Target, a RidA family protein from Sphingomonadaceae: MASKPPLSPVRFAGSTAYISGQLPRGGDGKIITGDMRDQTRQALANLEAILKSEGLELADVVKVTAWITDADAMAEFNSVYREYFAEPYPTRSTIVSALVVPDALVEVEAVAYRNSK

Starting nanobody, numbered like the target, sequentially along the chain: QVQLVESGGGLVQAGGSLRLSCAASGRTSSINIMGWFRQAQGKEREFVATIILKIGITYYTNSVKGRFTISRDDATNTVYLQMNSLKPEDTAIYYCAASLEKQGPYGWLDDAYNYWGQGTQVTVSS

Backbone model:
């Protein structure tokens, strides 16, 4: 039986929210089956849920870091990414790397800013 | 101190429907997440559904998606589980659970929940 990992889903420093990397976990906590498009959509939906729980939205994200397991899937990643983000886009780093969790193709980390006005 | 009381369990034939209710009482203003778990005889308790009360976002285990709906009553701290198209493998004791945690990314884990009800039996016959 799994237990909660030793991390916060989100943590604020002043108005800045640091959001833990989101894996494409479905509602039961397992990595969903599917290709890069499917998994990117799930990971970004998970990110959006954390933002909403703090009264934030995707438009408040200022920086994204993404790890993908296959460089050839970059176009698929971007196609879904532009369904979720719009101008002005967050700054972004995208890196090819293995991920710790088996079957995960993508992980997305975000930094958001709470605009008090 | 929060107390949870489930109701609505019973015996139903496969293909039928049941609606479970979970009434929360006590210091309920601090509850942010409520969920349903189930335990079949001889099995580990498993996640069924969760709802983040503030924003209404819901999550489901894959085996119940499209058949079960978690919802809340706006006027009370009552959460429902509408179970449609029931199958014999849905037979279990169903537990309501509540969490003080603000975010729900671990709502499928038992240790994300602070309070648990006593359970209500659901039996689906073929």
């Amino acid at each position: 039986m799994a237990s909660k990992p030793p991390l916060s889903p989100v943590r604020f420093a002043g108005s800045t929210a640091y959001i833990s990397g989101q894996l494409p976990r479905g509602g039961d906590g397992k990595i969903i089956t599917g290709d890069m498009r499917d998994q990117t959509r799930q990971a970004l939906a998970n990110l959006e849920a954390i933002l909403k729980s703090e009264g934030l939205e995707l438009a408040d994200v200022v920086k994204v870091t993404a790890w993908i397991t296959d460089a050839d899937a970059m176009a698929e990643f971007n196609s879904v990414y532009r369904e979720y983000f719009a101008e002005p886009y967050p700054t972004r780093s995208t890196i090819v790397s293995a991920l710790v969790v088996p079957d995960a193709l993508v992980e997305v980390e975000a930094v958001a800013y709470r605009n008090s006005k | 101190q929060v107390q949870l009381v489930e109701s609505g369990g019973g015996l139903v034939q496969a293909g039928g429907s049941l609606r479970l209710s979970c009434a929360a009482s006590g210091r309920t203003s601090s509850i942010n997440i409520m969920g349903w778990f189930r335990q079949a005889q001889g099995k580990e308790r498993e996640f069924v559904a969760t709802i983040i009360l503030k924003i209404g976002i819901t999550y489901y285990t894959n085996s119940v998606k499209g058949r079960f709906t978690i919802s809340r009553d706006d006027a009370t701290n009552t959460v429902y589980l509408q179970m449609n198209s029931l199958k014999p493998e849905d037979t279990a004791i169903y537990y309501c659970a509540a969490s003080l945690e603000k975010q729900g990314p671990y709502g499928w884990l038992d240790d994300a929940y602070n309070y648990w009800g006593q359970g209500t039996q659901v039996t689906v016959s073929s």

Every structure and every verdict below is a prediction model's view of the interface; nothing was measured in a laboratory.

### Candidate 1: Gln103→Arg and Leu109→Asn

This pair of CDR3 edits was predicted to bind more weakly than the starting nanobody, which remained the current lead. In the lead, Gln103 lay against target residues Pro9 and Val10 and hydrogen-bonded to Glu54, while Leu109 covered Ala2, Ser3 and Lys4 near the target's N-terminus. The model did not place the edited side chains reliably, so no new contacts could be read. One plausible reason is that polar Asn suited the greasy role of Leu109 poorly, but the two edits were not separated.

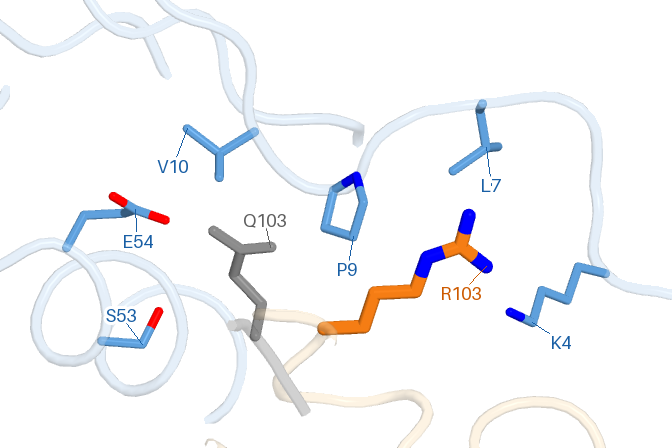
Gln103→Arg, with the old side chain in gray, the new one in orange and target residues, including Pro9, Val10 and Glu54, in blue. These views use one predicted model apiece and draw its polar contacts as dashes; some don't hold up in repeat predictions, and the text doesn't count them.

### Candidate 2: Gln103→Trp and Pro105→Met

Computed binding went up by a large margin, and both CDR3 edits were carried forward in a new current lead. Trp103 kept Gln103's contacts with Pro9 and Val10 and its hydrogen bond to Glu54, and also lay against Glu54. At position 105, Pro had touched only target Pro9; Met reached Pro9, Gln22 and Ile50. The backbone of binder Lys102 gained a hydrogen bond to Ser53, while Tyr106 lost its contact with Pro9. The larger apolar surface of the two new side chains probably helped, though their shares cannot be divided.

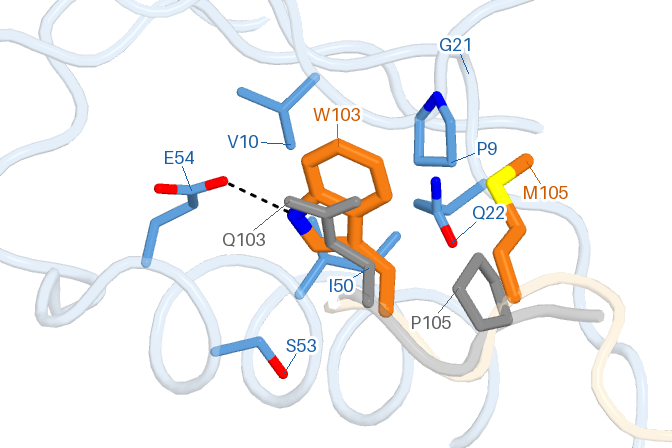
Gln103→Trp and Pro105→Met, shown with target residues Pro9, Val10, Gln22, Ile50 and Glu54.

### Candidate 3: Tyr59→Ala and Tyr106→Asp

The modelled interface deteriorated severely, and the current lead was kept. Tyr59, in CDR2, had rested on target Gly27, and Tyr106, in CDR3, had covered Lys4, Pro5 and Leu7. Neither replacement was positioned with confidence. Both edits removed an aromatic ring, and Asp also put a charge where the ring had met Pro5 and Leu7. That loss of apolar surface is a likely cause, but the result does not show which position mattered more.

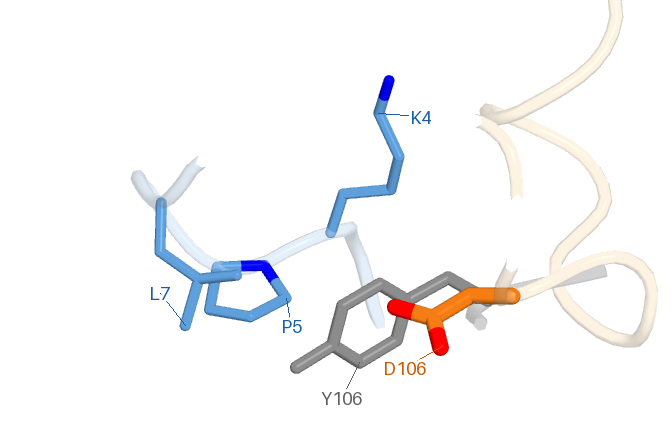
Tyr106→Asp, with the variant laid onto the earlier design's pose beside target residues Lys4, Pro5 and Leu7.

### Candidate 4: Trp103→Tyr and Asp111→Tyr

These two CDR3 edits were predicted to be strongly deleterious, so the lead stood. Tyr103 was not short of contacts: it touched Pro9, Val10, Ile50, Ser53 and Glu54 and kept the hydrogen bond to Glu54. At position 111, Asp had touched Ser3 and Lys4 and hydrogen-bonded to the backbone of Lys4; Tyr lay against Lys4 and Pro5 without that bond. The binder also moved on the target, and Lys102 lost its backbone hydrogen bond to Ser53. Losing the acidic group at 111 may have contributed, since the contacts at 103 looked well preserved.

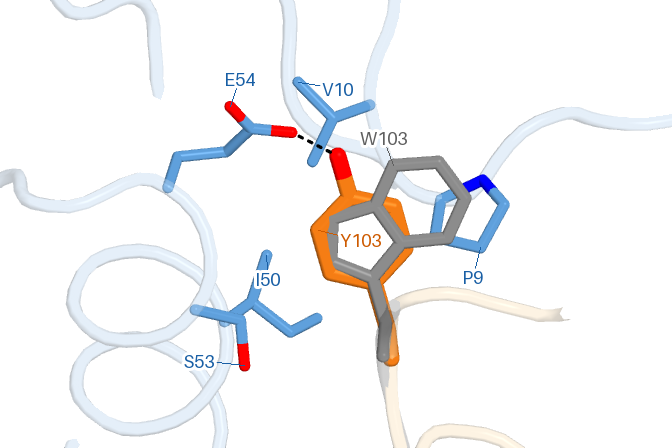
Trp103→Tyr, shown with target residues Pro9, Val10, Ile50, Ser53 and Glu54.

### Candidate 5: Tyr106→Phe and Gly107→Thr

Computed binding went up plainly, and this candidate became the current lead with both CDR3 edits. Phe106 kept all three of Tyr106's contacts, with Lys4, Pro5 and Leu7. Gly107 had made no steady contact with the target, and Thr107 managed only a slight touch on Gly27. Nearby, Met105 gained contact with Leu7, while Glu101 no longer lay against Lys4. An aromatic ring without a hydroxyl may suit this largely apolar patch, but the gain belongs to the pair of edits.

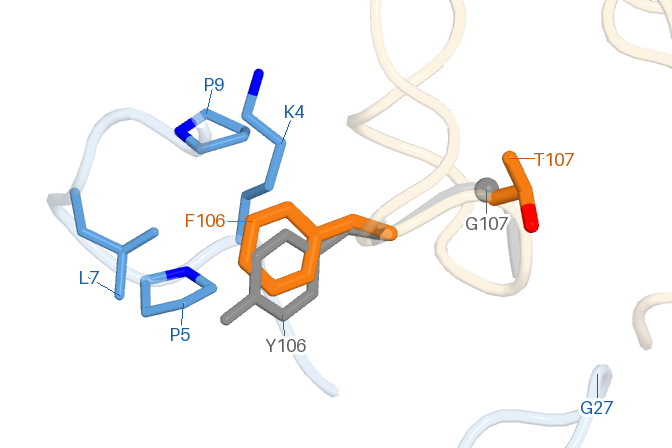
Tyr106→Phe and Gly107→Thr, shown with target residues Lys4, Pro5, Leu7, Pro9 and Gly27.

### Candidate 6: Tyr59→Phe and Phe106→Met

The pair was predicted to bind far more weakly, and neither edit was kept. The edit in CDR2 removed only the hydroxyl from Tyr59, the residue resting on Gly27. The edit in CDR3 replaced the ring of Phe106, which covered Lys4, Pro5 and Leu7, with a flexible apolar chain. The model was unsure where either new side chain lay, so the contacts cannot explain the drop. Loss of aromaticity at 106 is one possible reason.

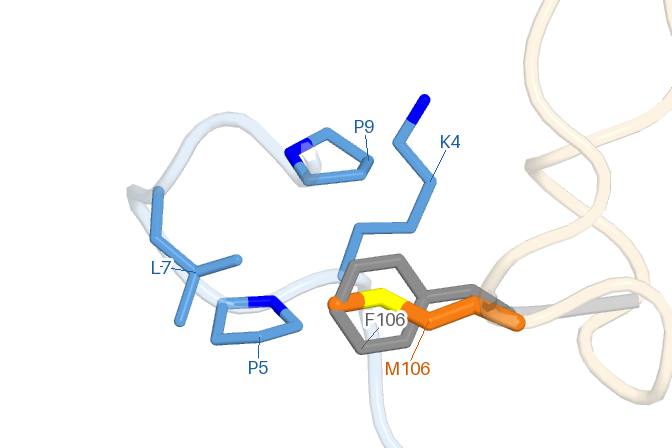
Phe106→Met, shown with target residues Lys4, Pro5, Leu7 and Pro9.

### Candidate 7: Met105→Gly and Leu109→Val

A steep fall in computed binding left the current lead in place. In that lead, Met105 reached Leu7, Pro9, Ser20, Gln22 and Ile50 from CDR3; Gly105, with no side chain to offer, made only a faint contact with Pro9. Val109 held on to Ser3 and Lys4 but lost Leu109's contact with Ala2. Small gains elsewhere, such as Ile55 meeting Ser53 and Phe106 meeting Pro9, did not compensate. The lost bulk at 105 was the larger change in contacts and probably weighed heavily.

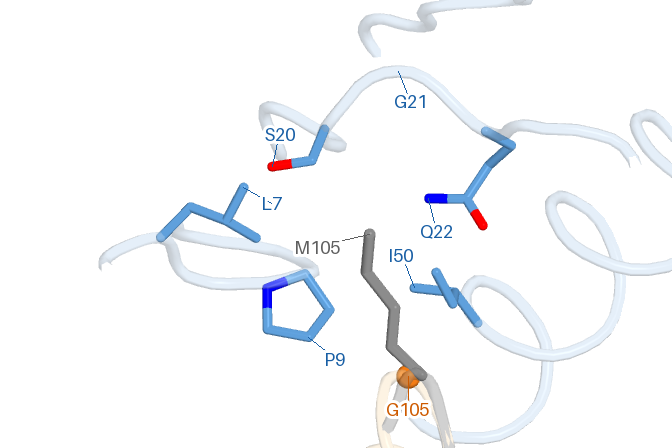
Met105→Gly, shown with target residues Leu7, Pro9, Ser20, Gln22 and Ile50.

### Candidate 8: Lys102→Val and Met105→Asn

With these two CDR3 edits, the modelled interface deteriorated sharply, and the lead was unchanged. Lys102 had formed a salt bridge with target Glu54. Val102 could not, and instead touched Ser53 and hydrogen-bonded to it through its backbone. Asn105 kept Pro9 and Ile50 but gave up Leu7, Ser20 and Gln22. A lost charge pair and a shorter, more polar side chain at 105 both fit the result, and the candidate does not separate them.

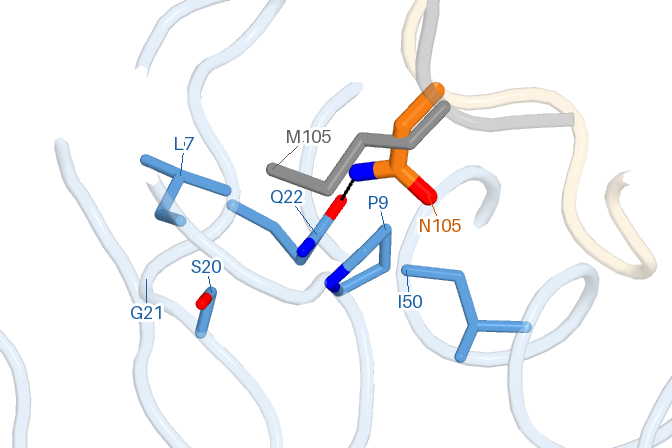
Met105→Asn, shown with target residues Leu7, Pro9, Ser20, Gln22 and Ile50.

### Candidate 9: Glu101→Trp and Asp111→Glu

This candidate was predicted to be deleterious, and both edits were dropped. Glu101, in CDR3, had paired its negative charge with Lys4; Trp101 lay on Pro9 instead. Glu111 reproduced everything Asp111 had done, touching Ser3 and Lys4 and hydrogen-bonding to the Lys4 backbone. Met105 also lost Leu7 and Ser20, and Lys102 no longer lay against Glu54. The missing salt bridge at 101 is the likelier reason, given how little changed at 111.

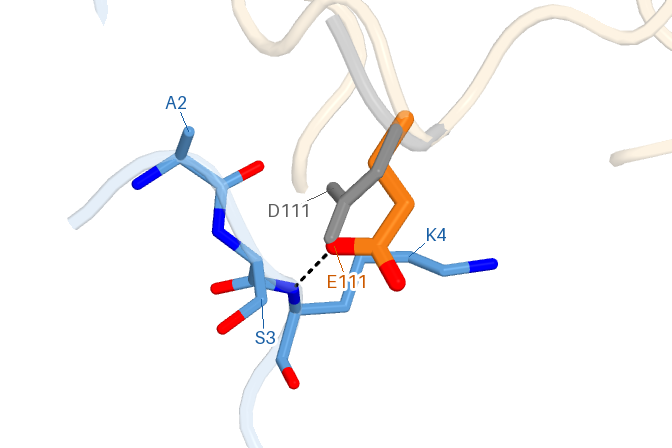
Asp111→Glu, shown with target residues Ala2, Ser3 and Lys4.

### Candidate 10: Phe106→Tyr and Trp108→Asp

Computed binding went down by a wide margin, and the current lead stayed as it was. Trp108, in CDR3, had covered Arg25, Asp28 and Gly29; Asp108 only grazed Asp28, Gly29 and Lys30. The binder settled in a different position, where Tyr106 met Leu7 and Leu23 and hydrogen-bonded to the backbone of Gly21. Elsewhere, the salt bridge between Lys102 and Glu54 was lost, as was Trp103's contact with Pro9. Exchanging a broad ring for a small acid beside the target's own Asp28 probably hurt.

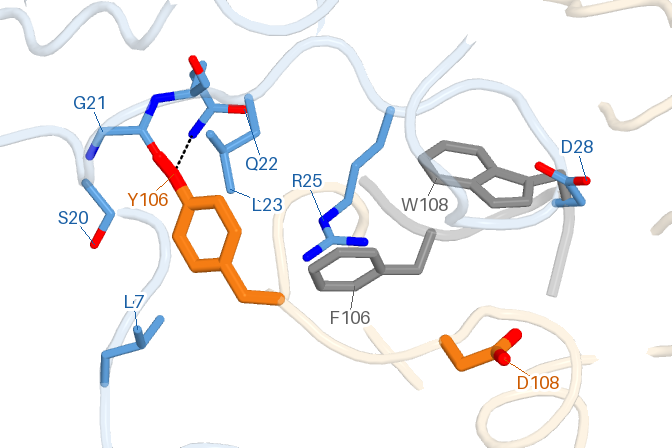
Phe106→Tyr and Trp108→Asp, with the old binder laid onto the new pose, near target residues Leu7, Gly21, Leu23, Arg25 and Asp28.

### Candidate 11: Gly104→Pro and Ala112→Tyr

The modelled interface improved plainly, and both CDR3 edits joined the current lead. Gly104 had made no steady contact with the target, whereas Pro104 lay against Ala49 and Ile50 on the helix. Ala112 had only grazed Lys4, and Tyr112 rested on it more fully. Some contacts were lost, including Met105 with Gln22 and Lys102 with Glu54. New apolar surface at 104 and a larger side chain at 112 are both plausible sources of the gain.

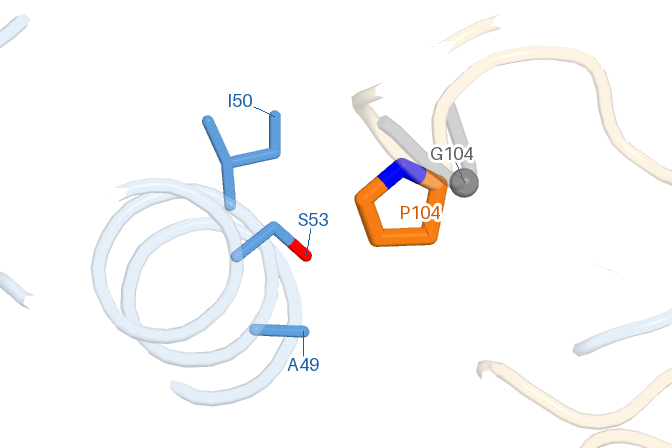
Gly104→Pro, shown with target residues Ala49, Ile50 and Ser53.

### Candidate 12: Ile57→Arg and Trp103→Leu

The two edits were predicted to bind far more weakly together, and the lead was retained. In CDR2, Arg57 still lay against Ala49, as Ile57 had. In CDR3, Leu103 kept Trp103's contacts with Pro9, Val10 and Glu54 but lost the hydrogen bond to Glu54. That loss, or a charged side chain against the small apolar Ala49, could have contributed. The modest change in contacts does not fully account for so large a drop.

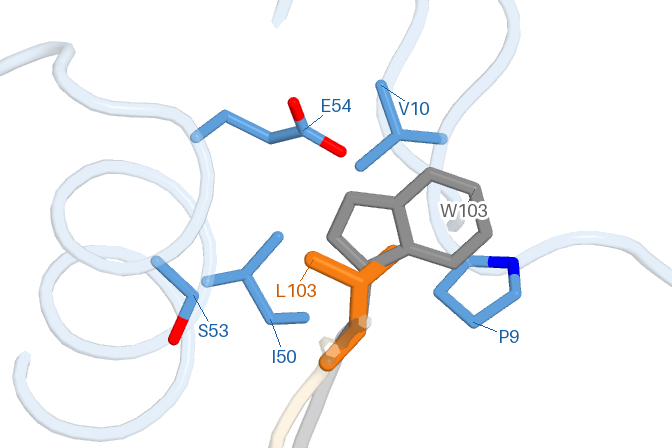
Trp103→Leu, shown with target residues Pro9, Val10, Ile50, Ser53 and Glu54.

### Candidate 13: Ser29→Asp, Trp103→Asn and Phe106→Tyr

Taken together, these three edits were predicted to be about neutral, and the current lead did not change. Position 29, in CDR1, made no steady contact with the target before or after. Asn103 kept Pro9 and Val10 and hydrogen-bonded to both Ser53 and Glu54, where Trp103 had bonded only to Glu54. Tyr106 held Lys4, Pro5 and Leu7 just as Phe106 had. The extra polar contact at 103 may have offset the smaller side chain.

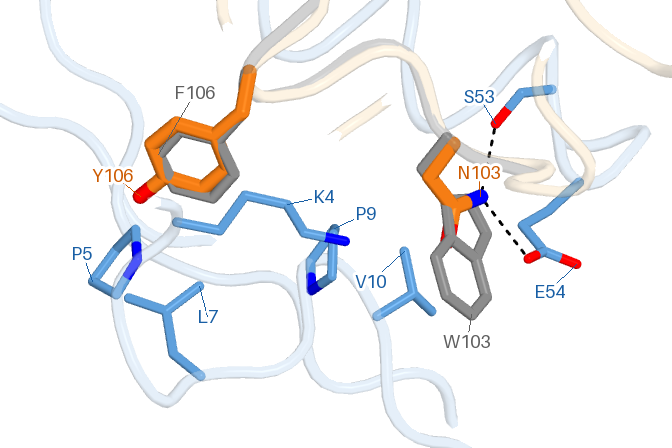
Trp103→Asn and Phe106→Tyr, shown with target residues Lys4, Pro5, Leu7, Pro9, Val10, Ser53 and Glu54.

### Candidate 14: Ile55→Tyr and Trp108→Leu

The model predicted a severe loss of binding, and neither edit was adopted. Ile55, in CDR2, had rested on target Lys52, and Trp108, in CDR3, on Arg25, Asp28 and Gly29. Neither Tyr55 nor Leu108 was placed reliably, so the new contacts are unknown. Leu offers less surface than Trp and no aromatic ring, which may be part of the cause; the effect of Tyr55 cannot be isolated.

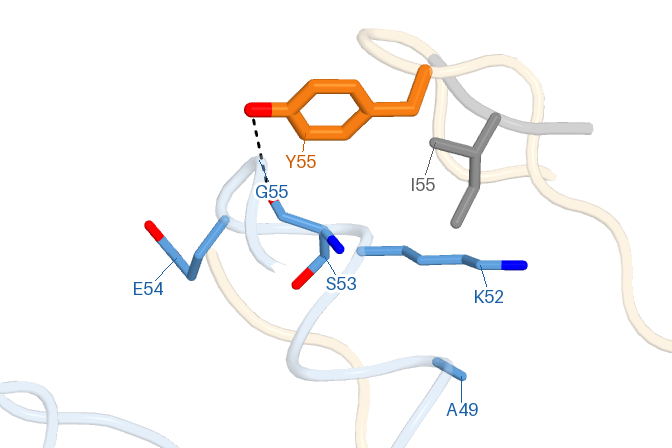
Ile55→Tyr, shown with target residues Ala49, Lys52, Ser53 and Glu54.

### Candidate 15: Trp103→Gln and Pro104→Ser

This pair of CDR3 edits was predicted to bind more weakly, and the current lead held. Gln103 kept Pro9 and the hydrogen bond to Glu54, and touched Ile50 rather than Val10. Ser104 made only marginal contact with Ala49 and Ile50, where Pro104 had been well seated. Lys102 regained a backbone hydrogen bond to Ser53, but Asp111 no longer lay against Lys4. Reduced apolar contact at 104 is a reasonable explanation, though position 103 changed too.

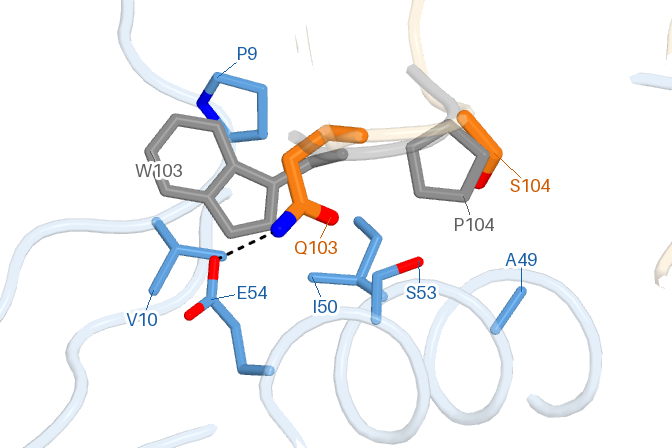
Trp103→Gln and Pro104→Ser, shown with target residues Pro9, Val10, Ala49, Ile50 and Glu54.

### Candidate 16: Leu109→Met and Tyr112→Phe

Computed binding was essentially unchanged, and the lead was not replaced. Met109 stayed on Ser3 and Lys4 but gave up Leu109's contact with Ala2. Phe112 met Lys4 only lightly, less fully than Tyr112. Both edits kept the general character of the CDR3 side chain, apolar at 109 and aromatic at 112, which may be why so little was lost.

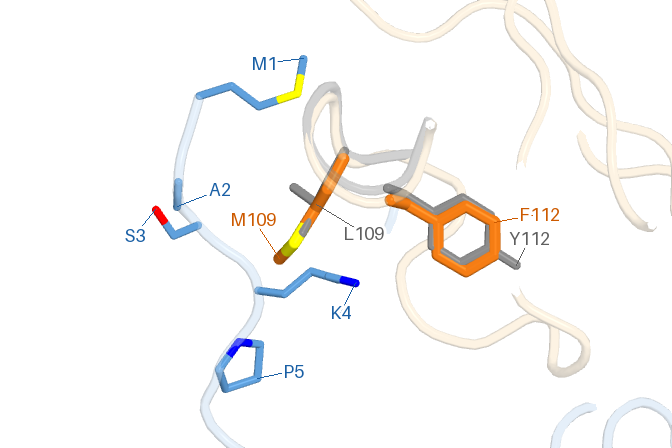
Leu109→Met and Tyr112→Phe, shown with target residues Met1, Ala2, Ser3, Lys4 and Pro5.

### Candidate 17: Ile55→Leu, Trp103→His and Asp110→Glu

The trio was predicted to be beneficial by a plain margin and became the current lead. Leu55, in CDR2, rested on Lys52 as Ile55 had. In CDR3, His103 kept Pro9, Val10, Glu54 and the hydrogen bond to Glu54, while position 110 made no steady contact with either residue. The one gain was Lys102 lying against Glu54 again. The contacts therefore explain little of the improvement, and no single edit can be credited.

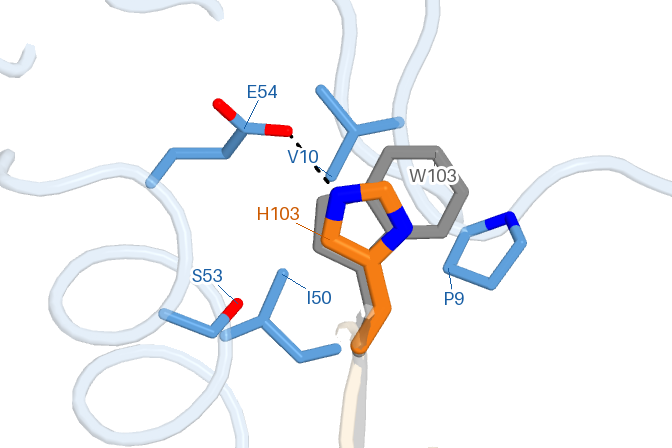
Trp103→His, shown with target residues Pro9, Val10, Ile50, Ser53 and Glu54.

### Candidate 18: Leu55→Glu and His103→Thr

The modelled interface deteriorated, and both edits were set aside. Glu55 still touched Lys52, but no salt bridge appeared despite the opposite charges. Thr103 kept Pro9 and gained Ile50, but lost Val10, Glu54 and the hydrogen bond to Glu54. Lys102 also stopped lying against Glu54. The smaller side chain at 103, with fewer contacts, is a likely contributor.

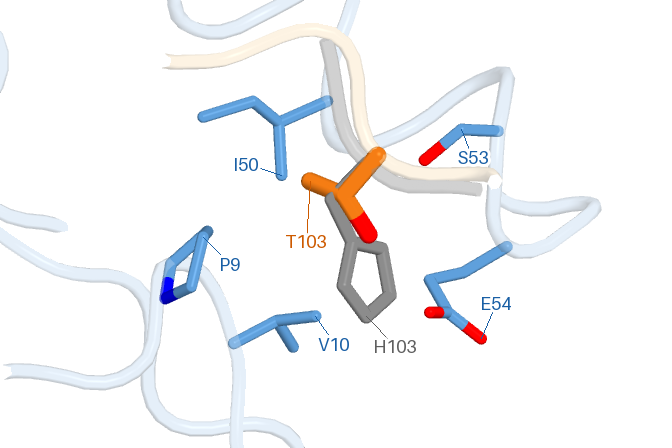
His103→Thr, shown with target residues Pro9, Val10, Ile50, Ser53 and Glu54.

### Final design

Candidate 17 was the overall best, with a large predicted improvement over the starting nanobody. It carried Ile55→Leu, Gln103→His, Gly104→Pro, Pro105→Met, Tyr106→Phe, Gly107→Thr, Asp110→Glu and Ala112→Tyr.

Final sequence: QVQLVESGGGLVQAGGSLRLSCAASGRTSSINIMGWFRQAQGKEREFVATIILKLGITYYTNSVKGRFTISRDDATNTVYLQMNSLKPEDTAIYYCAASLEKHPMFTWLEDYYNYWGQGTQVTVSS

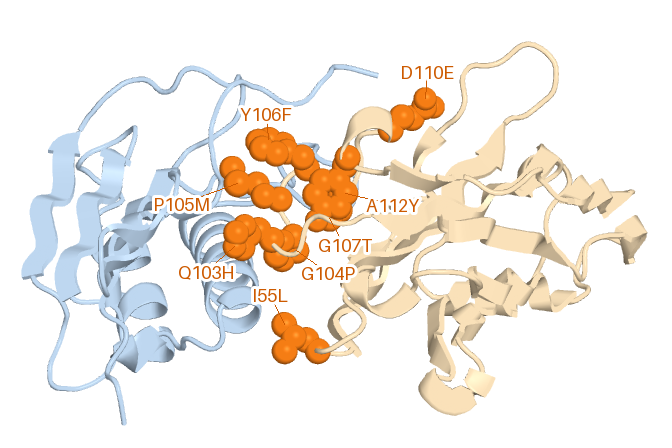
The whole final complex, with the target in pale blue, the binder in pale orange and the side chains that differ from the start as orange spheres.

### What this target wants from a binder

The predictions favored a CDR3 that joined apolar contacts to a few well-placed charges. Position 105 called for a long apolar side chain such as Met, reaching Leu7, Pro9, Ser20 and Ile50; Gly and Asn there each appeared in much weaker candidates. Position 106 favored an aromatic ring over Lys4, Pro5 and Leu7. Phe and Tyr both served, while Asp and Met fell in poor pairs. Trp108, over Arg25, Asp28 and Gly29, was best left alone, and Pro104 suited Ala49 and Ile50. An apolar Leu or Met fitted position 109.

Charge mattered around these patches. Glu101 paired with Lys4 and Lys102 with Glu54, and candidates that replaced either did worse. An acid at 111 kept the hydrogen bond to the Lys4 backbone. Position 103 was more permissive: His sat in the best design and Asn in a neutral candidate, both hydrogen-bonding to Glu54. That bond alone was not enough, since Tyr and Gln kept it in weaker candidates.

In CDR2, the predictions favored Leu or Ile at 55, Ile at 57 and Tyr at 59. The things to avoid were shrinking 105, removing the ring at 106 or 108, and discarding the charges at 101 and 102. Because edits were always tried together, each of these lessons remains an inference about a position, not a proven effect.